Q: Which surface of the target does this antibody Fv cover?

A: It lies across several strands and the neighbouring loops of a bacterial protein containing the cyanophage baseplate Pam3 plug gp18 domain. The heavy chain (HC) mostly covers the strands, and the light chain (LC) the loops. Structures and binding effects alike are computed, not measured, with a model scoring each interface.

Q: Here are the sequences, each chain numbered sequentially rather than by an antibody scheme.

Target: MAKTVYQIPLDAAGQTIQAMIGSVQYQLTVQWRKFSGWVLDIASTDGTALVSGIPLVTGVDLLGQYGYLGIGGSLLMATNADPDAVPTYENLGTTSNLYFVVTS

Starting Fv: VH: QLQLQESGPGLVKPSETLTLTCTVSGGSISEYMVQWVWIRQPPGKGLEWIGHILSSGYADYNPSLKSRVTVSVDTSKNQFSLKLNSVAATDTALYYCARDNLLSRTDNSIIWGQGTLVTVSS VL: QSALTQPASVSGSPGQSITISCTGTSSNNLEHKPVSWYQQHPGKAPELMIYKNNKLASGVSDRFSGSKSGNTASLTISGLQAEDEADYYCSSYGKRGAWVFGGGTKLTVL

A model of the two together, with the target as the first chain:
């Protein structure tokens, strides 16, 4: 089984972007919370909330608890050359990047 | 083990398109969480990142070159390629390909090819 | 106009220690980012010496060391030898995992 990896570009700022995940487009909102770090919300393109409050941490599939959403893949944070590092406020979108992974 | 080898023409005429290919051996271009990178170095000058690509075809480029450059991947041939349009003398350089493993905990994360010289001359 | 700032050249005598600096710019701040150092002899590909600020690459002499304080990274070579005469580049990451480089530093061993 091959894994195909796509990057979802982010900046080190609060943002809402449109991203293709699998064959479906979603609205992704990323915000920094003082005690929680970077946090991801996922909505449909019309803004209907699907899941809120996902911490952008490394070492786990960010969608692992949300299989019922039917999103056809995994979301992974990676901090270059250190899969265990925690994203900082400053390094989102440069050293700490969000990836979408599809198994085919 | 894993090795990268650049190939392509050593001489390209001005205004034409430069195409280089990097062949991956001892490993797979579909390796999990790897970005495949092109770098160049003009004679007597520093290193310049050209762009990179994931096995999905997702690519990103140096803004200074973005209008002229395309990077592509061919998983069936275990290769990735650089295409640079409308070359000029300033595109004369050593061109390197590289592998950057985004999850590696060791120095094995980064592997460079040997480089290939491309001269742009009439 | 390099993304990272290095001195153009440094020199030292055999046996001495030298330090090469690498300073980020406003658009490529090095704080919270890993810095790598490469050695390049004429006609050869760059060779990784230091990764993740201060980790020694496999097969590299422990005469080489790296450090970073805030926005400035440093490569230190102790016990300088003639074979250390080379160009040295610092590297880190820019937006979306782009590679960024310093302009390079030519080390001359006198």
């Amino acid at each position: 089984m091959a894994k195909t990896v796509y990057q979802i570009p982010l900046d080190a700022a609060g943002q809402t972007i449109q991203a293709m995940i699998g064959s479906v487009q979603y609205q992704l909102t990323v915000q920094w919370r003082k005690f929680s770090g970077w946090v991801l919300d996922i909505a449909s393109t019309d803004g209907t909330a699907l899941v809120s409050g996902i911490p952008l941490v490394t070492g786990v599939d960010l969608l692992g608890q949300y299989g019922y959403l039917g999103i056809g893949g995994s979301l992974l944070m990676a901090t270059n050359a250190d899969p265990d590092a925690v994203p900082t406020y400053e390094n989102l979108g440069t050293t700490s990047n969000l990836y979408f992974v599809v198994t085919s | 083990q894993l090795q990268l080898q650049e190939s392509g023409p050593g001489l390209v005429k001005p205004s034409e398109t430069l195409t280089l290919t990097c062949t991956v051996s001892g490993g797979s271009i579909s390796e999990y969480m790897v970005q495949w990178v092109w770098i160049r170095q003009p004679p007597g000058k520093g290193l310049e990142w050209i762009g990179h690509i994931l096995s999905s075809g997702y690519a990103d480029y140096n803004p200074s070159l973005k209008s002229r450059v395309t990077v592509s991947v061919d998983t069936s041939k275990n290769q990735f390629s650089l295409k640079l349009n409308s070359v000029a003398a300033t595109d004369t350089a050593l061109y390197y390909c590289a592998r950057d493993n985004l999850l590696s905990r060791t120095d094995n994360s980064i592997i460079w090819g040997q480089g290939t010289l491309v001269t742009v001359s009439s | 106009q390099s993304a990272l700032t290095q001195p153009a050249s440094v020199s030292g005598s055999p046996g001495q220690s030298i330090t090469i600096s690498c300073t980020g710019t406003s658009s490529n701040n090095l704080e919270h980012k890993p810095v790598s150092w490469y050695q390049q002899h004429p006609g050869k590909a760059p060779e990784l010496m230091i990764y993740k600020n201060n980790k020694l690459a496999s097969g590299v002499s422990d005469r080489f060391s790296g450090s970073k304080s805030g926005n400035t990274a440093s490569l230190t070579i102790s016990g300088l030898q003639a074979e250390d005469e080379a160009d040295y580049y610092c590297s880190s990451y820019g937006k979306r995992g782009a590679w960024v480089f310093g302009g390079g530093t030519k080390l001359t061993v006198l």

How are mutants compared?

A: Each is built on the best design so far, the baseline, and judged against it. Antibody residues carry HC or LC; all others belong to the target.

Q: What does HC p.Tyr58Glu do in CDR-H2?

A: Predicted affinity decreases. HC Tyr58 rests against Gln7, and glutamate probably cannot replace that broad ring surface. The mutant's pose is too uncertain to describe its contacts.

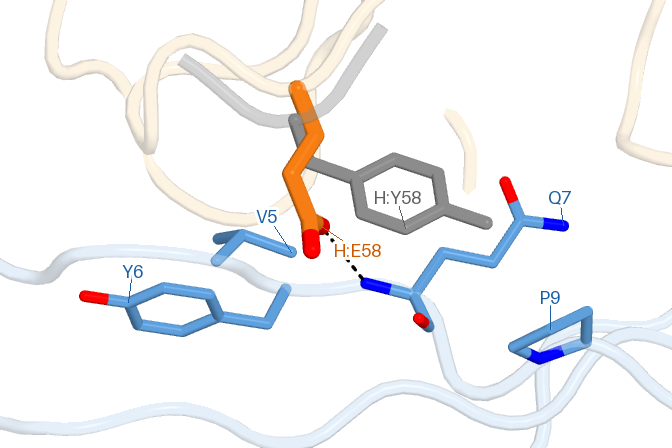
HC p.Tyr58Glu near Tyr6 and Gln7, with the old side chain gray, the new one orange and target residues blue. Throughout, dashed lines are the polar contacts of just the one model drawn; some don't hold up in repeat predictions, and the text doesn't count them.

Q: And HC p.Tyr32Trp, in CDR-H1?

A: Predicted affinity is much lower. HC Tyr32 lies against Lys3 and Val101. Tryptophan's double ring may be too bulky there, though no reliable pose is available to confirm it.

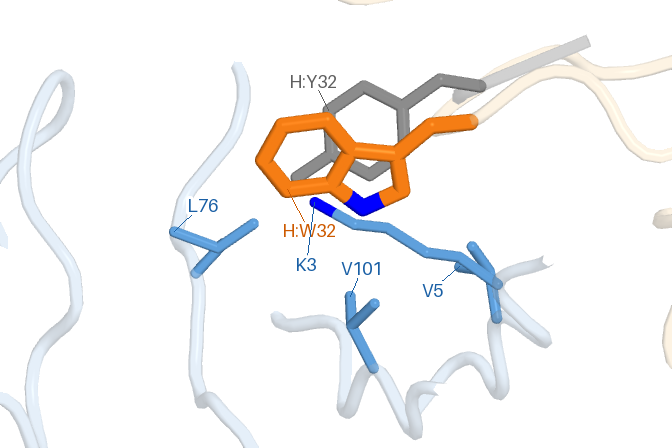
HC p.Tyr32Trp with Lys3, Val5, Leu76 and Val101.

Q: What about HC p.Ser55Asn, in CDR-H2?

A: Predicted affinity increases greatly, and this becomes the baseline. Serine only grazes Lys3 and Val5, whereas asparagine hydrogen-bonds to the backbone of both. Its longer side chain carries both a donor and an acceptor, which appears to suit this strand's exposed backbone.

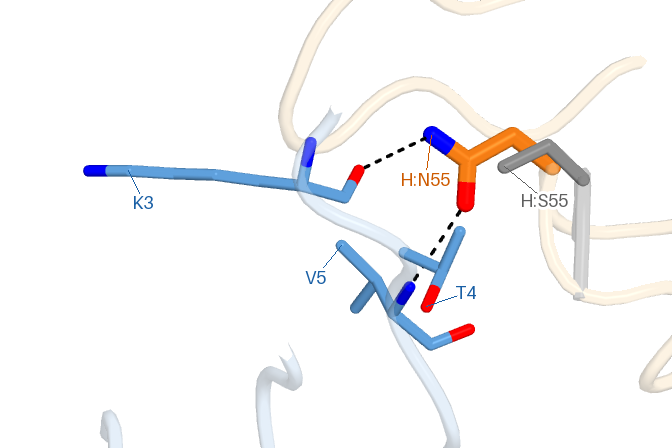
HC p.Ser55Asn beside Lys3, Thr4 and Val5.

Q: How does LC p.Arg96Glu fare in CDR-L3?

A: It is far inferior by the score. LC Arg96 contacts Pro9 and shares a backbone hydrogen bond with Gly93, while glutamate makes no lasting contact. LC His32 also loses its bond to Glu90, and LC Lys33 leaves Thr94 and Thr95. Reversing the charge near acidic target loops may unsettle the light chain's placement.

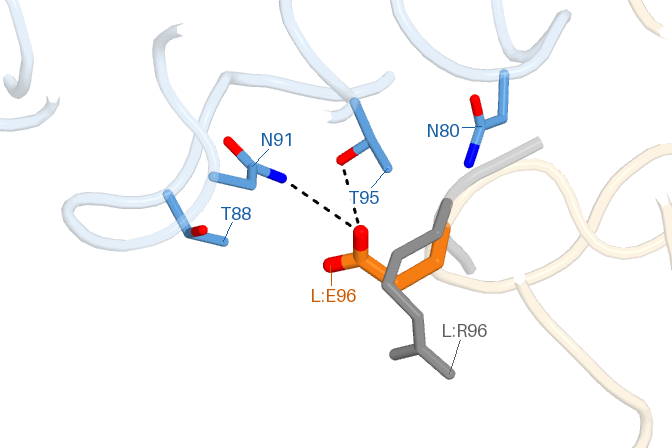
LC p.Arg96Glu near Asn80, Asn91 and Thr95, with the old binder overlaid on the new pose.

Q: Suppose HC p.Ser56Trp, LC p.His32Leu and LC p.Lys95Asn come together?

A: Predicted affinity decreases sharply. In the baseline, HC Ser56 hydrogen-bonds to the Val5 backbone and touches Tyr6, LC His32 meets Thr88, Glu90 and Asn91, and LC Lys95 makes only glancing contact. Losing side-chain hydrogen bonds while adding bulk could explain it, but the mutant cannot be placed reliably, and no single substitution can be blamed.

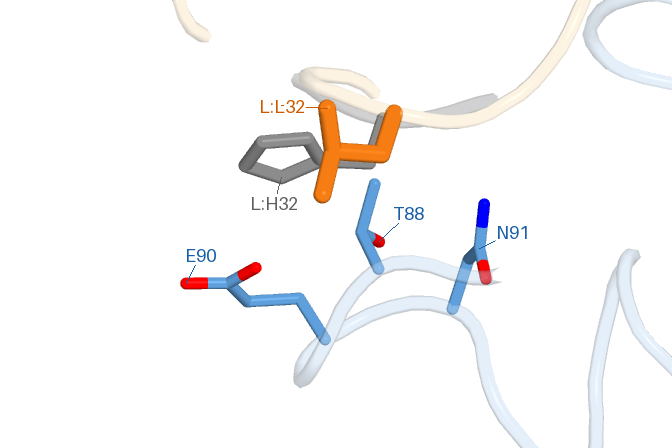
LC p.His32Leu near Thr88, Glu90 and Asn91, with the mutant overlaid on the earlier pose.

Q: What happens with HC p.Gln35Tyr, in CDR-H1?

A: Predicted affinity is higher, so the substitution is kept. Glutamine has no stable contact, but tyrosine lies against Tyr99 and hydrogen-bonds to both Gln7 and Tyr99. It seems to fill unused space over the strands.

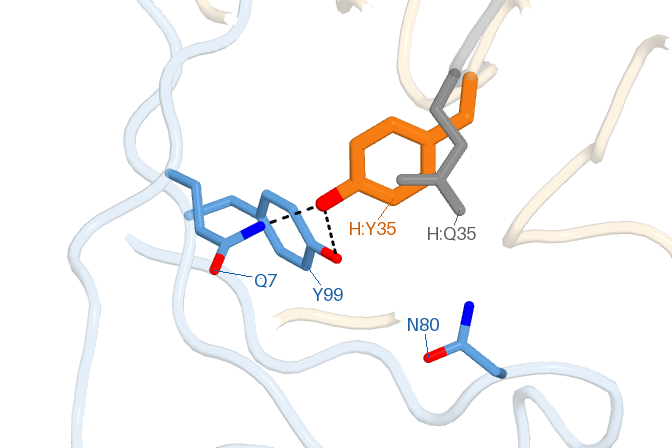
HC p.Gln35Tyr with Gln7, Asn80 and Tyr99.

Q: And HC p.Tyr32Leu?

A: Predicted affinity is essentially unchanged, and the baseline keeps tyrosine. That ring now contacts Lys3 and Val5; leucine reaches these plus Thr4 and Val101. A nonaromatic hydrophobic side chain apparently serves here, although its extra contacts bring no clear gain.

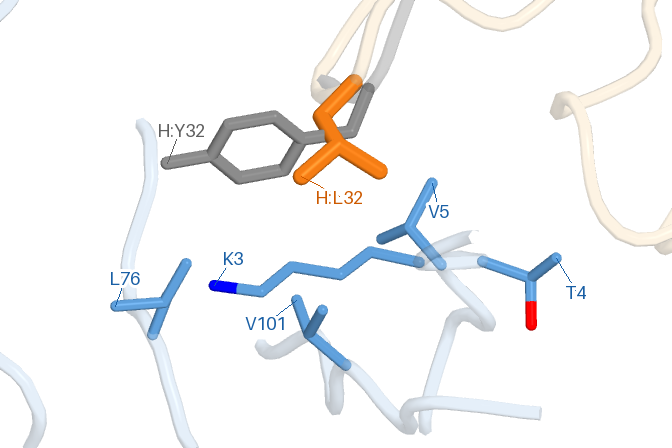
HC p.Tyr32Leu among Lys3, Thr4, Val5 and Val101.

Q: What does HC p.Leu54Trp do in CDR-H2?

A: The mutant is inferior by the score. Leucine nestles against Val5, Tyr6 and Tyr99, and tryptophan gives up Tyr6. HC Tyr35 also trades its bonds to Gln7 and Tyr99 for one to Asn80, and HC Tyr32 leaves Val5, suggesting that the large ring displaces its neighbours.

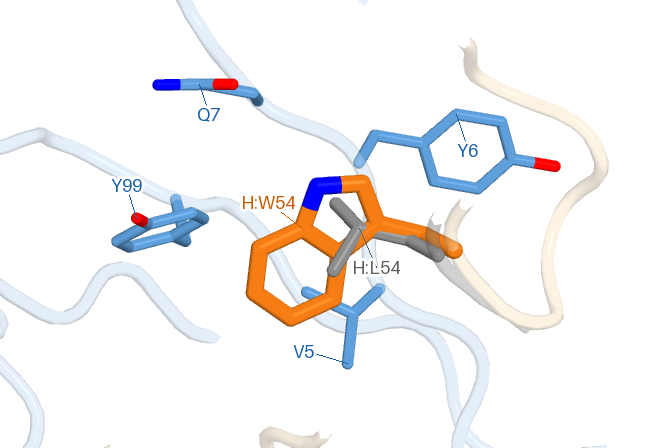
HC p.Leu54Trp with Val5, Tyr6, Gln7 and Tyr99.

Q: How about HC p.Met33Lys with LC p.Pro34Tyr and LC p.Lys52Leu?

A: Together they give lower predicted affinity. HC Met33 sits on Val5, Leu76 and Tyr99, a hydrophobic patch where lysine finds no steady hold. In CDR-L2, leucine touches Ala81 but forfeits the salt bridge from LC Lys52 to Asp82. LC Tyr34, in CDR-L1, gains a hydrogen bond to Asp82, but the losses presumably outweigh it.

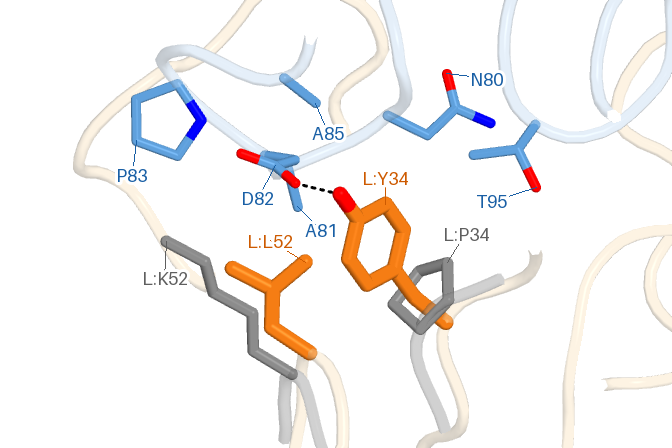
LC p.Pro34Tyr and LC p.Lys52Leu near Ala81, Asp82 and Thr95.

Q: What of HC p.Leu54Val?

A: Predicted affinity decreases. Where leucine spans Val5, Tyr6 and Tyr99, valine merely brushes Val5. It is still hydrophobic but, one carbon shorter, probably lacks the reach.

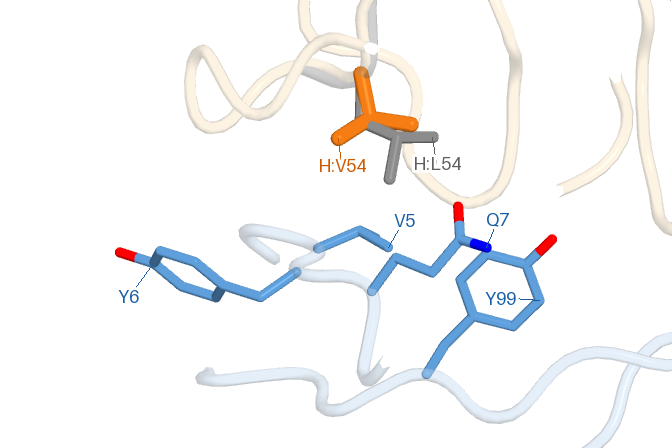
HC p.Leu54Val beside Val5, Tyr6 and Tyr99.

Q: And HC p.Tyr32Phe combined with LC p.Lys33Phe and LC p.Asn53Asp?

A: This mutant is superior by the score, and all three substitutions enter the baseline. HC Phe32 adds Leu76 and Val101 to the contacts with Lys3 and Val5, plausibly because a ring without a hydroxyl settles further into the patch. In CDR-L1, LC Phe33 lies on Asn91 and Thr94, where lysine meets Thr94 and Thr95. LC position 53 has no steady contact either way, and a few other light-chain contacts lapse. The gain belongs to the set.

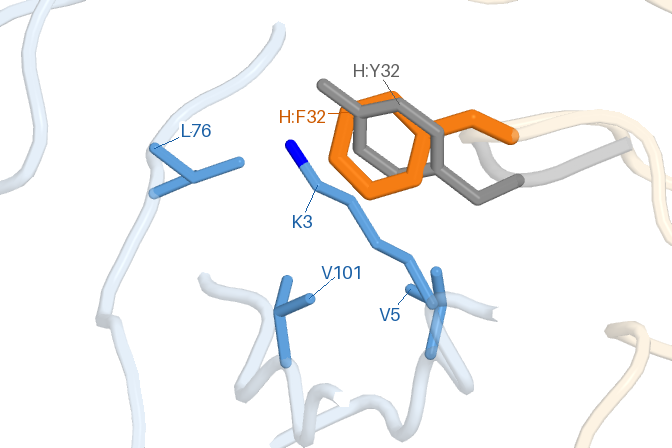
HC p.Tyr32Phe with Lys3, Val5, Leu76 and Val101.

Q: What follows from HC p.Phe32Gln, HC p.Asn55Ile and HC p.Leu103Val?

A: Predicted affinity is far lower. HC Gln32 touches Thr4 and Val5 but loses Lys3, Leu76 and Val101, and the HC Ile55 side chain cannot hydrogen-bond to the target backbone. HC position 103, in CDR-H3, only skims Pro83 before and after. The first two changes are the likelier causes, though neither is isolated.

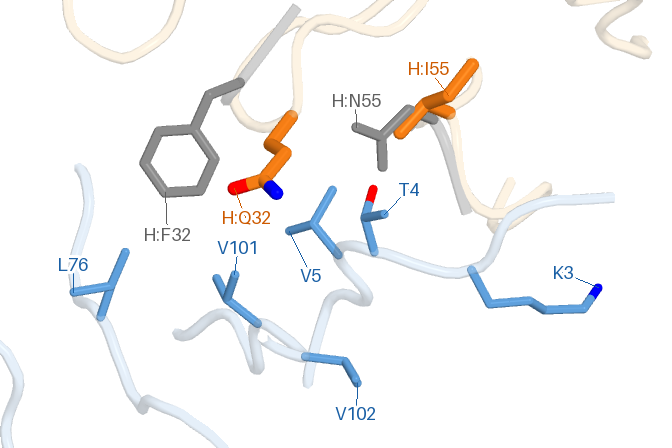
HC p.Phe32Gln and HC p.Asn55Ile near Lys3, Thr4, Val5 and Val101.

Q: How does HC p.Leu54Phe compare?

A: It is inferior by the score. Like tryptophan, phenylalanine keeps Val5 and Tyr99 but loses Tyr6, while HC Tyr35 shifts from Gln7 and Tyr99 to Asn80. With both larger and smaller replacements falling short, this site seems to select for shape.

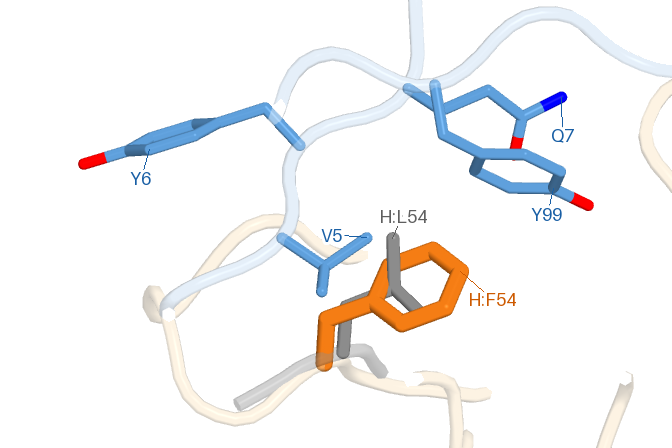
HC p.Leu54Phe with Val5, Tyr6, Gln7 and Tyr99.

Q: What about HC p.Asn55Ser, HC p.Asp60Tyr and LC p.Phe33Lys?

A: Predicted affinity decreases. HC Ser55 loses the bonds to the Lys3 and Val5 backbone, HC Tyr60 drops a faint CDR-H2 contact with Gln7, and LC Lys33 exchanges Asn91 for Thr95. Given the earlier single substitution at HC position 55, losing asparagine probably contributes.

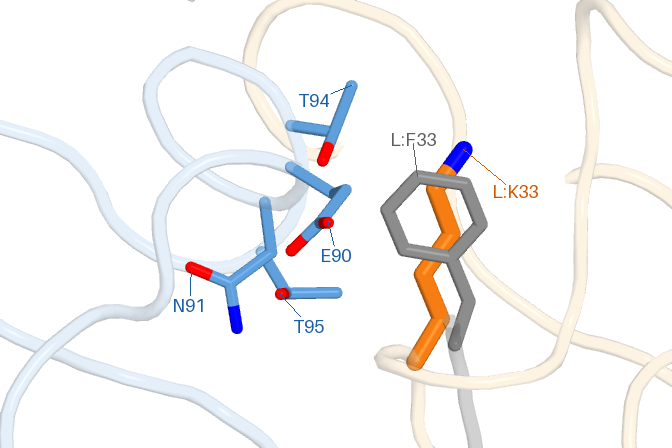
LC p.Phe33Lys beside Glu90, Asn91, Thr94 and Thr95.

Q: And HC p.Phe32Tyr, HC p.Met33Phe and LC p.Phe33Asp?

A: The combination has lower predicted affinity. HC Tyr32 lets go of Leu76 and Val101, while HC Phe33 keeps methionine's contacts and adds Leu76. LC Asp33 replaces ring packing with hydrogen bonds to Thr94 and Thr95. Those bonds may not repay the cost of stripping water from a charge, but the contacts do not identify one cause.

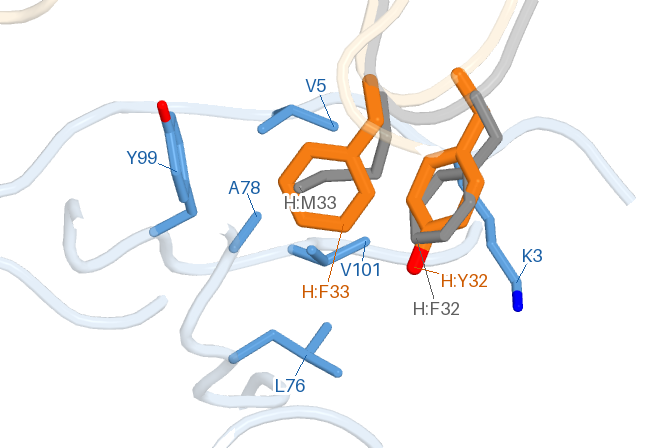
HC p.Met33Phe and HC p.Phe32Tyr near Val5, Leu76, Tyr99 and Val101.

Q: What does HC p.Tyr35Ile do?

A: It is about level by the score, and tyrosine stays. Isoleucine loses the hydrogen bonds to Gln7 and Tyr99 and only grazes Asn80 and Tyr99, while HC Leu102 gains contact with Ala78. The contacts do not fully explain the tie, but those bonds appear dispensable.

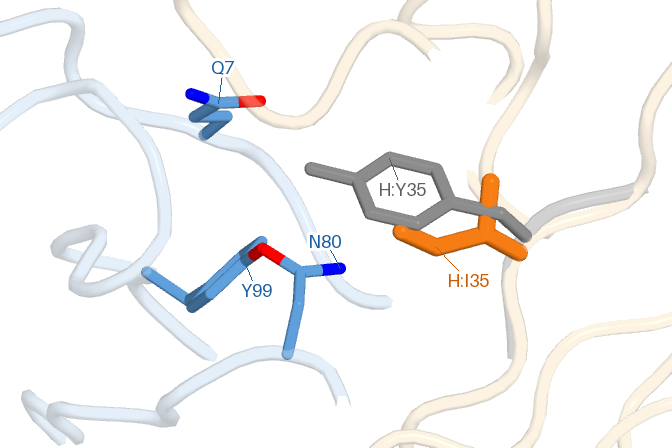
HC p.Tyr35Ile with Gln7, Asn80 and Tyr99.

Q: And HC p.Tyr35Ala?

A: Here predicted affinity is lower. Alanine retains none of tyrosine's contacts; HC Leu102 also leaves Asn80, and LC Tyr93 leaves Ala81. Taken with glutamine and isoleucine, this suggests that hydrophobic bulk matters here, perhaps partly by supporting neighbouring side chains.

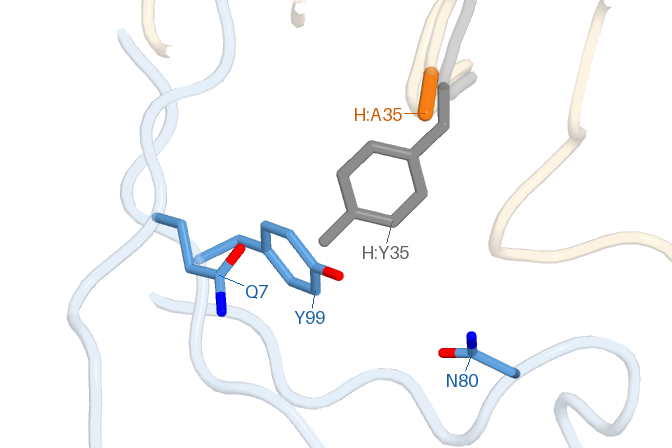
HC p.Tyr35Ala near Gln7, Asn80 and Tyr99.

Q: How do HC p.Phe32Tyr, HC p.Ser104Ala and LC p.Phe33His fare together?

A: Predicted affinity hardly moves, and the baseline stands. HC Tyr32 again loses Leu76 and Val101, HC position 104 still just brushes Pro83, and LC His33 meets Thr95 instead of Asn91 and Thr94. Regained contacts, LC Pro34 with Thr95 and LC Arg96 with Pro9, may compensate. Neither phenylalanine looks indispensable.

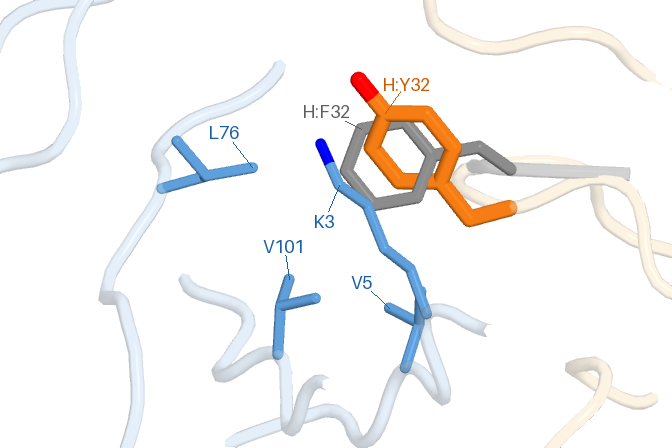
HC p.Phe32Tyr among Lys3, Val5, Leu76 and Val101.

Q: Which design ranks highest overall?

A: The one carrying HC p.Tyr32Phe, HC p.Gln35Tyr, HC p.Ser55Asn, LC p.Lys33Phe and LC p.Asn53Asp. Its predicted affinity is far higher than that of the starting Fv, and its interface is modelled with confidence.

Its sequence is: VH: QLQLQESGPGLVKPSETLTLTCTVSGGSISEFMVYWVWIRQPPGKGLEWIGHILNSGYADYNPSLKSRVTVSVDTSKNQFSLKLNSVAATDTALYYCARDNLLSRTDNSIIWGQGTLVTVSS VL: QSALTQPASVSGSPGQSITISCTGTSSNNLEHFPVSWYQQHPGKAPELMIYKDNKLASGVSDRFSGSKSGNTASLTISGLQAEDEADYYCSSYGKRGAWVFGGGTKLTVL

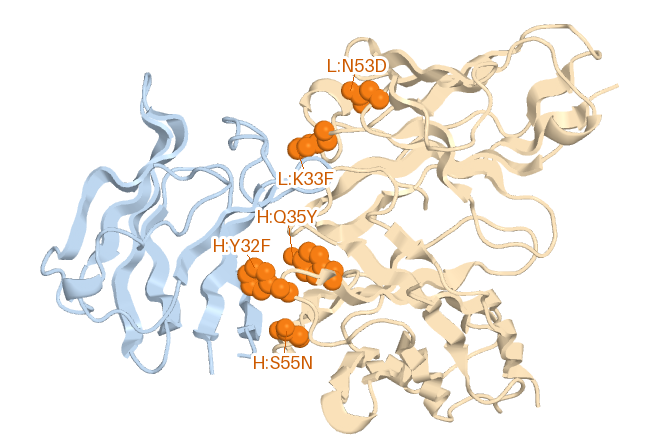
The whole final complex, with the target pale blue, the binder pale orange and side chains that differ from the start as orange spheres.

Q: So what does this target want from a binder?

A: Along the strands, the predictions favor compact polar side chains that bond to the backbone: asparagine at HC 55 for Lys3 and Val5, with serine at HC 56 beside it. Around them they favor well-fitted hydrophobic packing. That means leucine at HC 54, tyrosine or isoleucine at HC 35, and tyrosine at HC 58 against Gln7. Methionine at HC 33 and phenylalanine at HC 32 cover Val5, Leu76, Tyr99 and Val101, with tyrosine or leucine also plausible at HC 32.

Over the loops, the favored design meets acidic residues with positive charges: HC Arg105 pairs with Asp84, LC Lys52 with Asp82, and LC Lys95 with Asp11, though none is tested alone. LC Arg96 holds its backbone against Gly93, and LC Phe33 covers Asn91 and Thr94.

The predictions disfavor tryptophan at HC 32, aromatic rings or valine at HC 54, alanine or glutamine at HC 35, serine at HC 55, and glutamate at HC 58 or LC 96. Less directly, the combined mutants argue against putting strongly polar or charged side chains on the hydrophobic patch, or hydrophobic ones where the target's backbone offers hydrogen bonds.